The surface that this nanobody covers on a bacterial DUF2442 domain-containing protein is built mostly from loops, with contributions from helices and strands. It mixes aromatic and aliphatic side chains with several acidic ones. All structures and binding effects described here come from computation, and none has been tested at the bench.

The target sequence is: MHFVKDVKYEHAYQLAITFEDNQTKLIDLNGHLEKGIFKLLKKISYFKTVRLDKDLDTIVWDNGADISPDFLYEIGNDLADKG

The starting nanobody is: QVQLVESGGALVQPGGSLRLSCAASGFTFGIYKMRWYRQAPGKEREWVAAIRGVDGSTTYEDSVKGRFTISRDDARNTVYLQMNSLKPEDTAVYYCAALYRPAGYYPMGSHLRVHWGQGTQVTVSS

This is the structural model for those sequences.
């Protein structure tokens, strides 16, 4: 499993996520917040409250929503602006 | 039904060694990480070491690196913490924790859980 070690809010529904292998990916959750517990995350002010759960090694919100690290890894785009 | 049972804590002199054990039971699918934490009196619980279930890779907190070794016996479903060159500042209750998934397929939700053991007391004192 590609565990998460850092998360930053970018804009809209986009997060920059750093995985345990030190890759950072841009994750766009637009279109993925349509069902169940994830519907509340469509409110941008609530979406921004995302945090890393150091016990689960993935991102969570206070309403109990969390996201599989492997799902984030799969849908993520590399931030490939290496110098 | 999930259980983690730590054992091996004792009173030991500085420079001594102890081996802690954490026997895991009641897990019906994969354990992704086993971890050791410790909590000294008056301090917050801190992470000490982790071992991944998938590939056995290990990580350590800086102050224990080179002195402590985490290992796993899959046949016994048990994780160990070998503690060498013990110092008074290693005095703490040591907790085993398991990161696991109790249910099925990985949709967008993680379904991850952490289960904590009850702890075992390690005291390093002359």

Numbering runs sequentially along each chain, without an antibody scheme. The nanobody's binding loops CDR1 and CDR2 lie near target Phe3, Glu20 and Asp57, while its long CDR3 reaches across to target Phe38 and Phe71. Every swap is in the binder, and each design is compared with the baseline, the best design so far.

We begin with M108H and S110H in CDR3. Binder Met108 rests against target His32, Phe38, Ile67 and Phe71 and shares a backbone hydrogen bond with target Ser68, while binder Ser110 hydrogen-bonds to target Asp66. The variant is predicted to associate far less readily than the baseline. No reliable placement emerges, so there are no new contacts to read. A polar ring may suit the greasy pocket poorly, or crowd the space serine occupies.

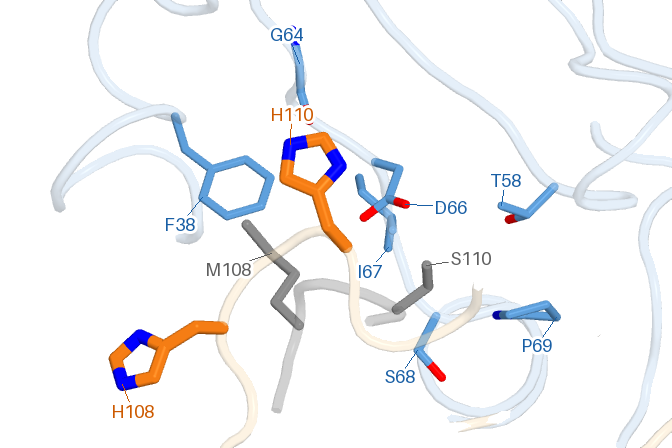
M108H and S110H laid onto the baseline pose near target Phe38, Asp66 and Ile67, with old side chains gray, new ones orange and target residues blue. In every panel, a dashed line is a polar contact in that particular model; the text goes by what most predictions agree on, which may be fewer bonds.

Next come Y32L, V54W and H111R. In CDR1, Tyr32 touches target Met1 and Phe3; in CDR2, Val54 has no steady partner; in CDR3, His111 grazes target Asp66. This design is a stronger predicted binder and becomes the baseline. Binder Leu32 retains the Phe3 contact, Trp54 covers both Met1 and Phe3, and Arg111 stays marginal. CDR3 also adjusts, with Pro107 taking over the bond to target Ser68. Tryptophan's broad ring plausibly buries more nonpolar surface, though the swaps share the credit.

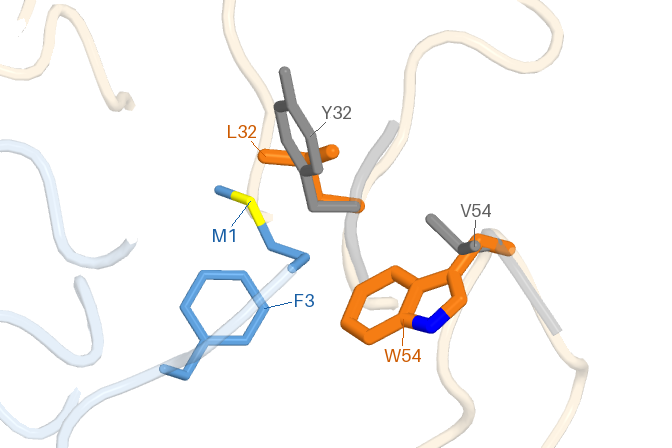
Y32L and V54W beside target Met1 and Phe3.

A103P and G109Y both alter CDR3, where Ala103 makes no lasting contact and Gly109 forms a backbone hydrogen bond with target Asp66. Judged against the baseline, the pair confers improved binding in the model and is carried forward. Binder Pro103 stays off the target, while Tyr109 trades the hydrogen bond for contact with target Ile37 and Phe38. Binder Met108 reclaims its backbone bond from Pro107, and Leu112 now reaches target Phe3 and Leu56. Added packing and a stiffer loop may both contribute.

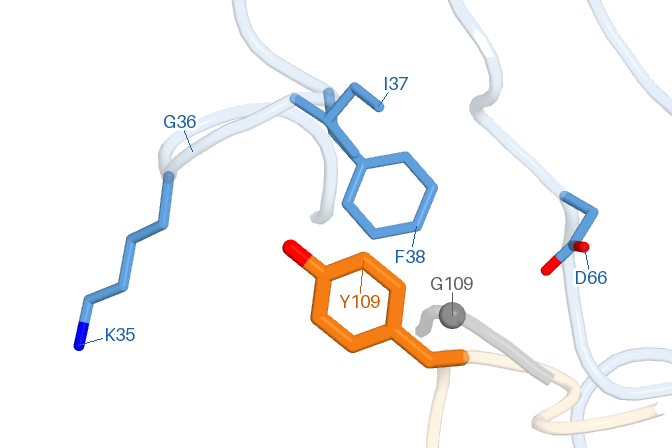
G109Y near target Ile37, Phe38 and Asp66.

M108I and Y109R replace the methionine in the target's aromatic pocket and the tyrosine lying on target Ile37 and Phe38. The computed affinity seems about the same, and the baseline stays. Binder Ile108 loses target His32 but holds its other contacts. Binder Arg109 preserves the packing, hydrogen-bonds to the backbone of target Gly64 and forms a salt bridge with target Asp66. The swaps may offset each other, or the new polar bonds may merely repay the cost of displacing water.

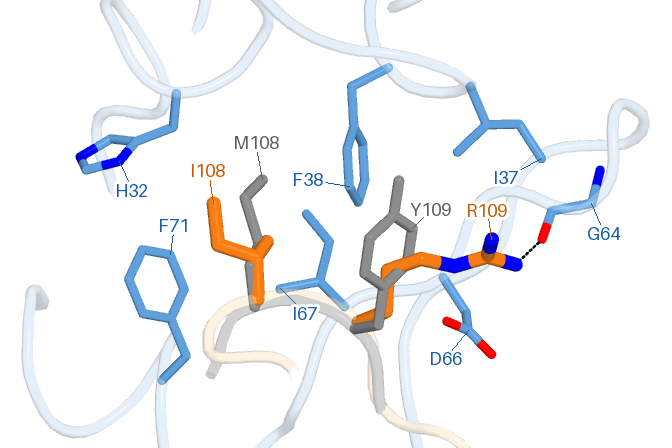
M108I and Y109R among target His32, Phe38, Gly64 and Asp66.

M108L revisits that pocket, together with L112I, where the binder's leucine touches target Phe3, Leu56, Thr58 and Pro69. On this prediction, the swaps would make binding much weaker. Binder Leu108 no longer reaches target His32, and Ile112 keeps only target Leu56 and Pro69. Isoleucine branches nearer the backbone than leucine does, so it may fit worse despite being just as oily.

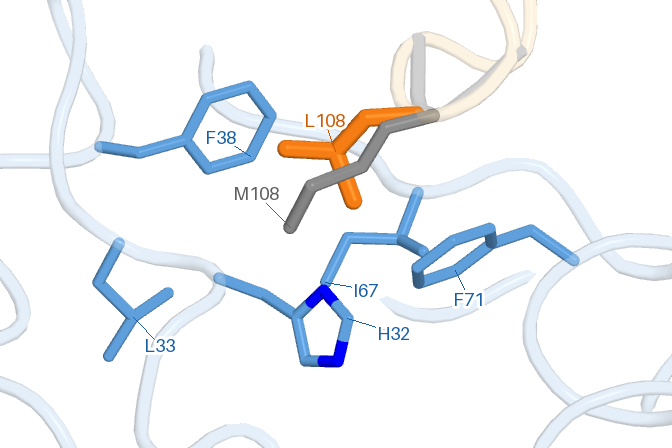
M108L surrounded by target His32, Phe38, Ile67 and Phe71.

Another design pairs M108L with V114L, at a CDR3 valine that leans on target Asp55. Set against the baseline, it is a weaker predicted binder. Binder Leu108 again misses target His32, while Leu114 still meets Asp55. The shared swap casts suspicion on leucine at 108, but the missing contact is an incomplete explanation, because the Ile108 design also lacks it and holds level.

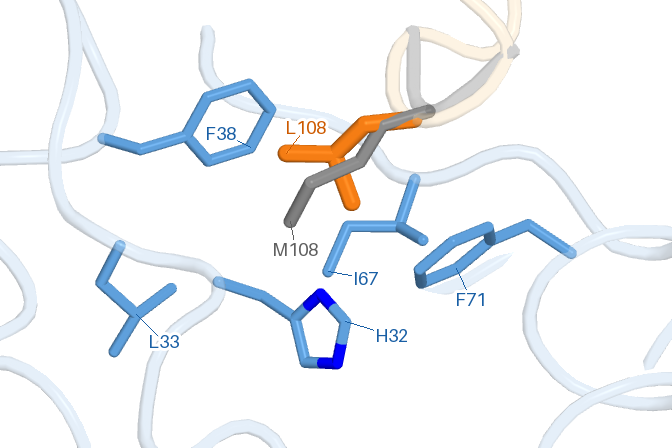
M108L with target His32, Leu33, Phe38 and Phe71.

Y109L and S110H change neighbors in the binder, the tyrosine on target Ile37 and Phe38 and the serine bonded to target Asp66. The variant is expected to associate much less readily than the baseline, and its position on the target is uncertain. S110H also appears in the first design, which suggests, without proving, that the site beside Asp66 needs a small hydrogen-bonding side chain.

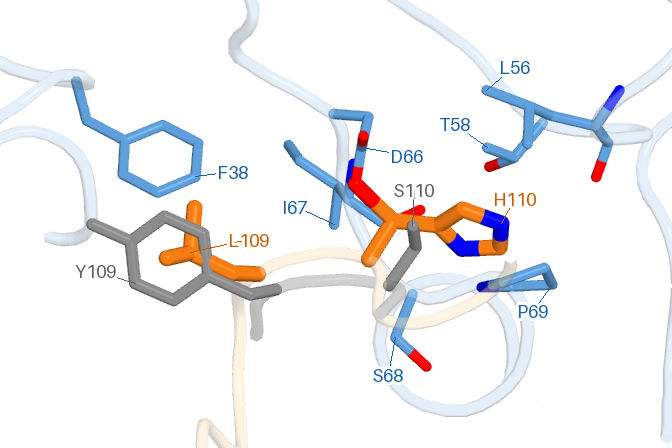
Y109L and S110H near target Phe38, Asp66 and Ser68.

L99K and V114Y sit toward opposite ends of CDR3, where Leu99 contacts target Phe3 and Leu56, and Val114 contacts target Asp55. As modeled, this design is a far weaker binder, with no dependable bound arrangement. Lysine might seem attractive near acidic residues, but here it would probably bury a charge against nonpolar ones. Tyrosine's bulk could add to the cost.

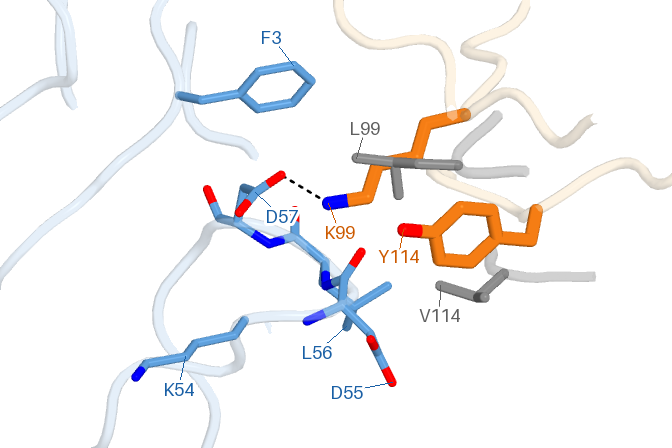
L99K and V114Y beside target Phe3, Asp55 and Leu56.

K33N is tried alongside the pocket swap M108I. In CDR1, Lys33 lies against target Phe3 and forms salt bridges with target Glu20 and Asp57. The pair confers sharply diminished predicted binding, and the model cannot place it with confidence. Since M108I is tolerated in the company of Y109R, suspicion falls on asparagine, which has neither lysine's reach nor its charge.

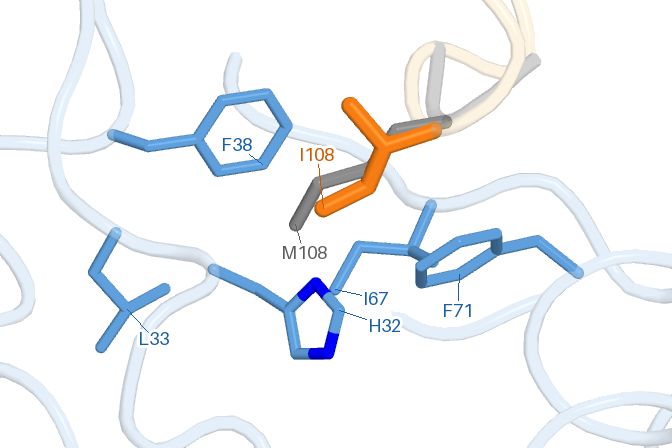
M108I amid target His32, Phe38, Ile67 and Phe71.

L99T, Y109G and V114P together alter the binder's contacts with target Phe3 and Leu56, with Ile37 and Phe38, and with Asp55, respectively. The variant's computed affinity is far below the baseline's. Binder Thr99 has no stable partner, Gly109 returns to its backbone bond with target Asp66, and Pro114 still touches Asp55. Some contacts appear elsewhere, but binder Leu112 lets go of target Phe3 and Leu56. Thinner hydrophobic packing along the loop is a likely cause.

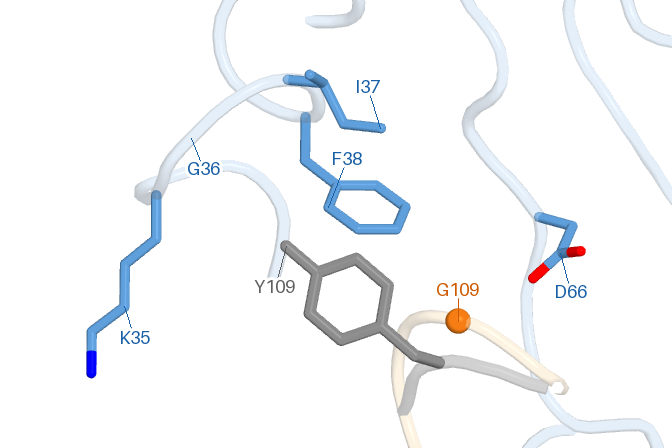
Y109G next to target Ile37, Phe38 and Asp66.

L99R and R113Y replace the same leucine on target Phe3 and Leu56 and a CDR3 arginine that only brushes Leu56. The prediction is that they would make binding far weaker. No trustworthy complex is available to inspect, but as with lysine, a charge at binder position 99 probably sits badly on this nonpolar patch. An effect of R113Y cannot be excluded.

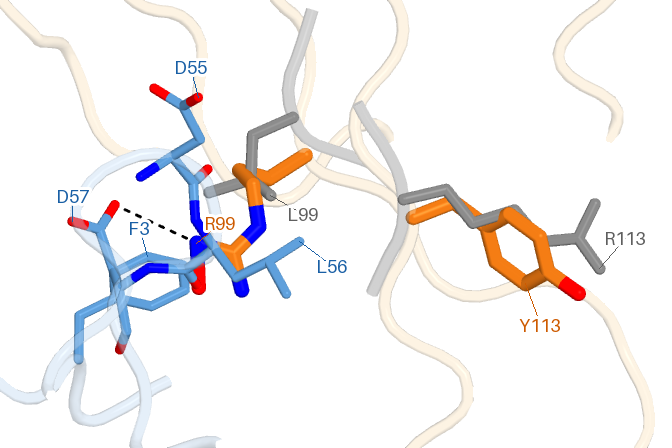
L99R and R113Y near target Phe3, Leu56 and Asp57.

R35W, L99I and L112F come as a set. Arg35 in CDR1 hydrogen-bonds to the backbone of target Lys54 and Asp55 and pairs with target Asp57, while both binder leucines touch target Phe3 and Leu56. Set against the baseline, this is a much weaker predicted binder, again without a settled pose. All the replacements are hydrophobic, so lost polar bonds or mismatched shapes could be responsible.

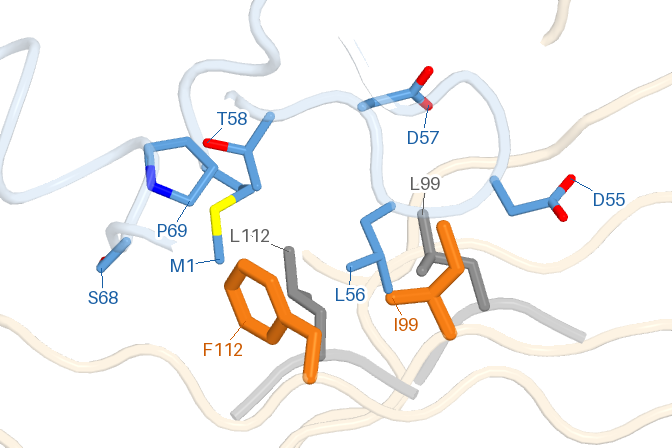
L99I and L112F by target Leu56, Thr58 and Pro69.

Y106D and Y109I remove two CDR3 tyrosines, the first with no regular target contact and the second lying on target Ile37 and Phe38. The variant is predicted to associate more readily and becomes the baseline. Binder Asp106 finds no steady partner, and Ile109 touches only target Phe38. The contacts do not explain the gain; a change in the loop's preferred shape is one possibility.

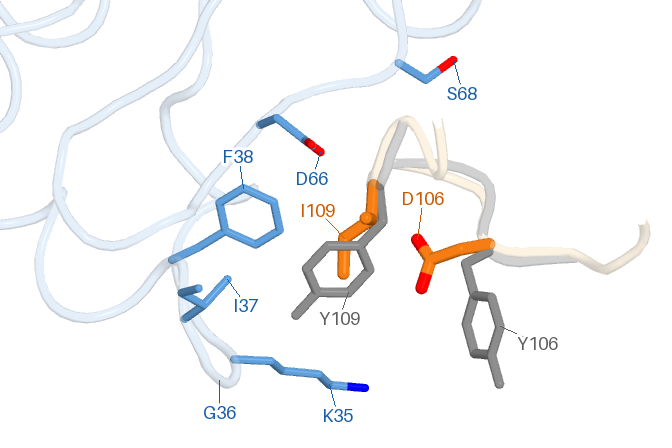
Y106D and Y109I with target Ile37, Phe38 and Ser68.

R35H and I109P act on the arginine that holds target Lys54, Asp55 and Asp57, and on the new isoleucine against target Phe38. As a variant of the baseline, this is a far weaker binder in the model. Both new side chains merely skim the target, and binder Leu112 loses target Phe3. Histidine is probably too short and too weakly charged to stand in for arginine, while proline may distort the loop.

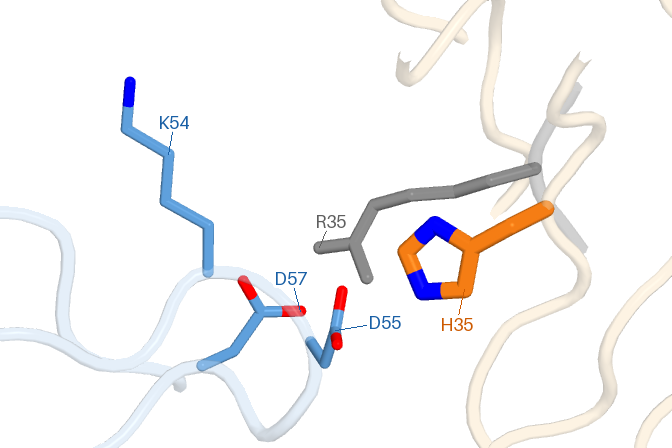
R35H facing target Lys54, Asp55 and Asp57.

L32V and M108Y change the CDR1 leucine on target Phe3 and the pocket methionine. Judged against the baseline, they confer greatly reduced predicted binding. Binder Val32 touches target Met1 as well as Phe3, but Tyr108 loses target Ile67. Farther away, binder Arg35 loses its bond to target Lys54, and Leu112 leaves target Phe3 and Leu56. A rigid ring that cannot follow methionine into the pocket may be shifting the wider interface.

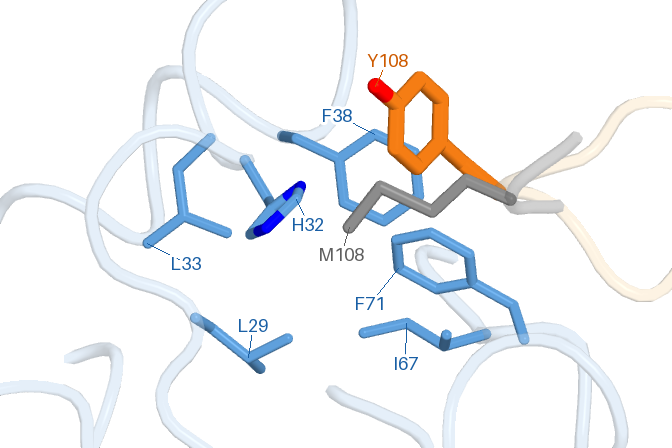
M108Y among target His32, Phe38, Ile67 and Phe71.

L32F and K33H replace adjacent CDR1 residues that both touch target Phe3, with the lysine also bridging target Glu20 and Asp57. The estimated affinity is far lower than the baseline's, and no convincing pose is found. As with asparagine at binder position 33, loss of a long cation is a plausible cause, although phenylalanine could also crowd the site.

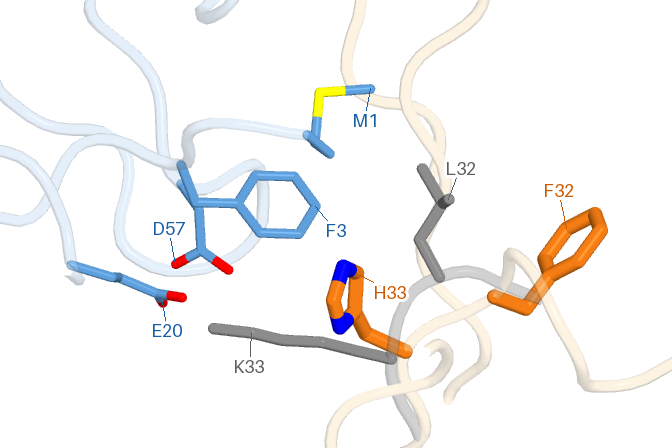
L32F and K33H laid onto the baseline pose near target Phe3, Glu20 and Asp57.

The best design overall carries Y32L, V54W, A103P, Y106D, G109I and H111R. It is predicted to bind far better than the start, with moderate confidence in the modeled interface, which includes contacts from binder framework residues Tyr37 and Trp116 to target Asp55.

Its sequence is: QVQLVESGGALVQPGGSLRLSCAASGFTFGILKMRWYRQAPGKEREWVAAIRGWDGSTTYEDSVKGRFTISRDDARNTVYLQMNSLKPEDTAVYYCAALYRPPGYDPMISRLRVHWGQGTQVTVSS

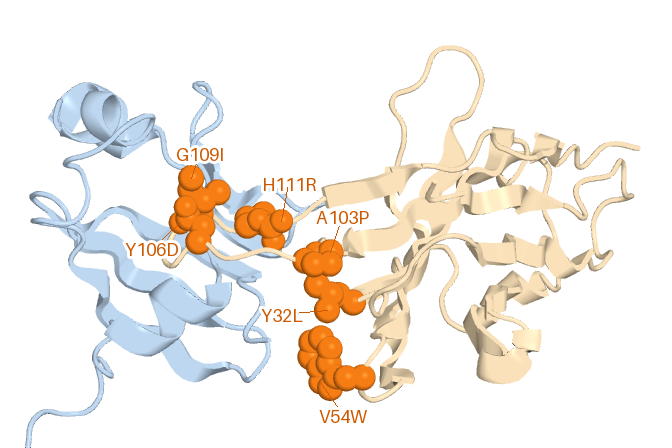
The final complex, with the target pale blue, the binder pale orange and side chains that differ from the start as orange spheres.

The predictions favor long, positive side chains opposite the target's acids: binder Lys33 between target Glu20 and Asp57, and binder Arg35 at Asp57 and the nearby backbone. Binder Arg52 also pairs with Glu20, though it is never varied. Around target Met1, Phe3 and Leu56, they favor close hydrophobic cover from binder Leu32, Trp54, Leu99 and Leu112, with a compact Val114 alongside.

In the pocket bounded by target Phe38 and Phe71, the preferred binder residue at 108 is flexible methionine, with isoleucine tolerated in one pairing. Binder position 109 accepts varied side chains that lie on Phe38, while 110 appears to need something small that can hydrogen-bond to target Asp66.

Because the swaps come in groups, each preference is an inference. With that caution, the models argue against removing the positive charges at binder positions 33 and 35, placing polar or charged residues at 99, putting rings at 108 or 110, and assuming that any hydrophobic residue can replace leucine at 112.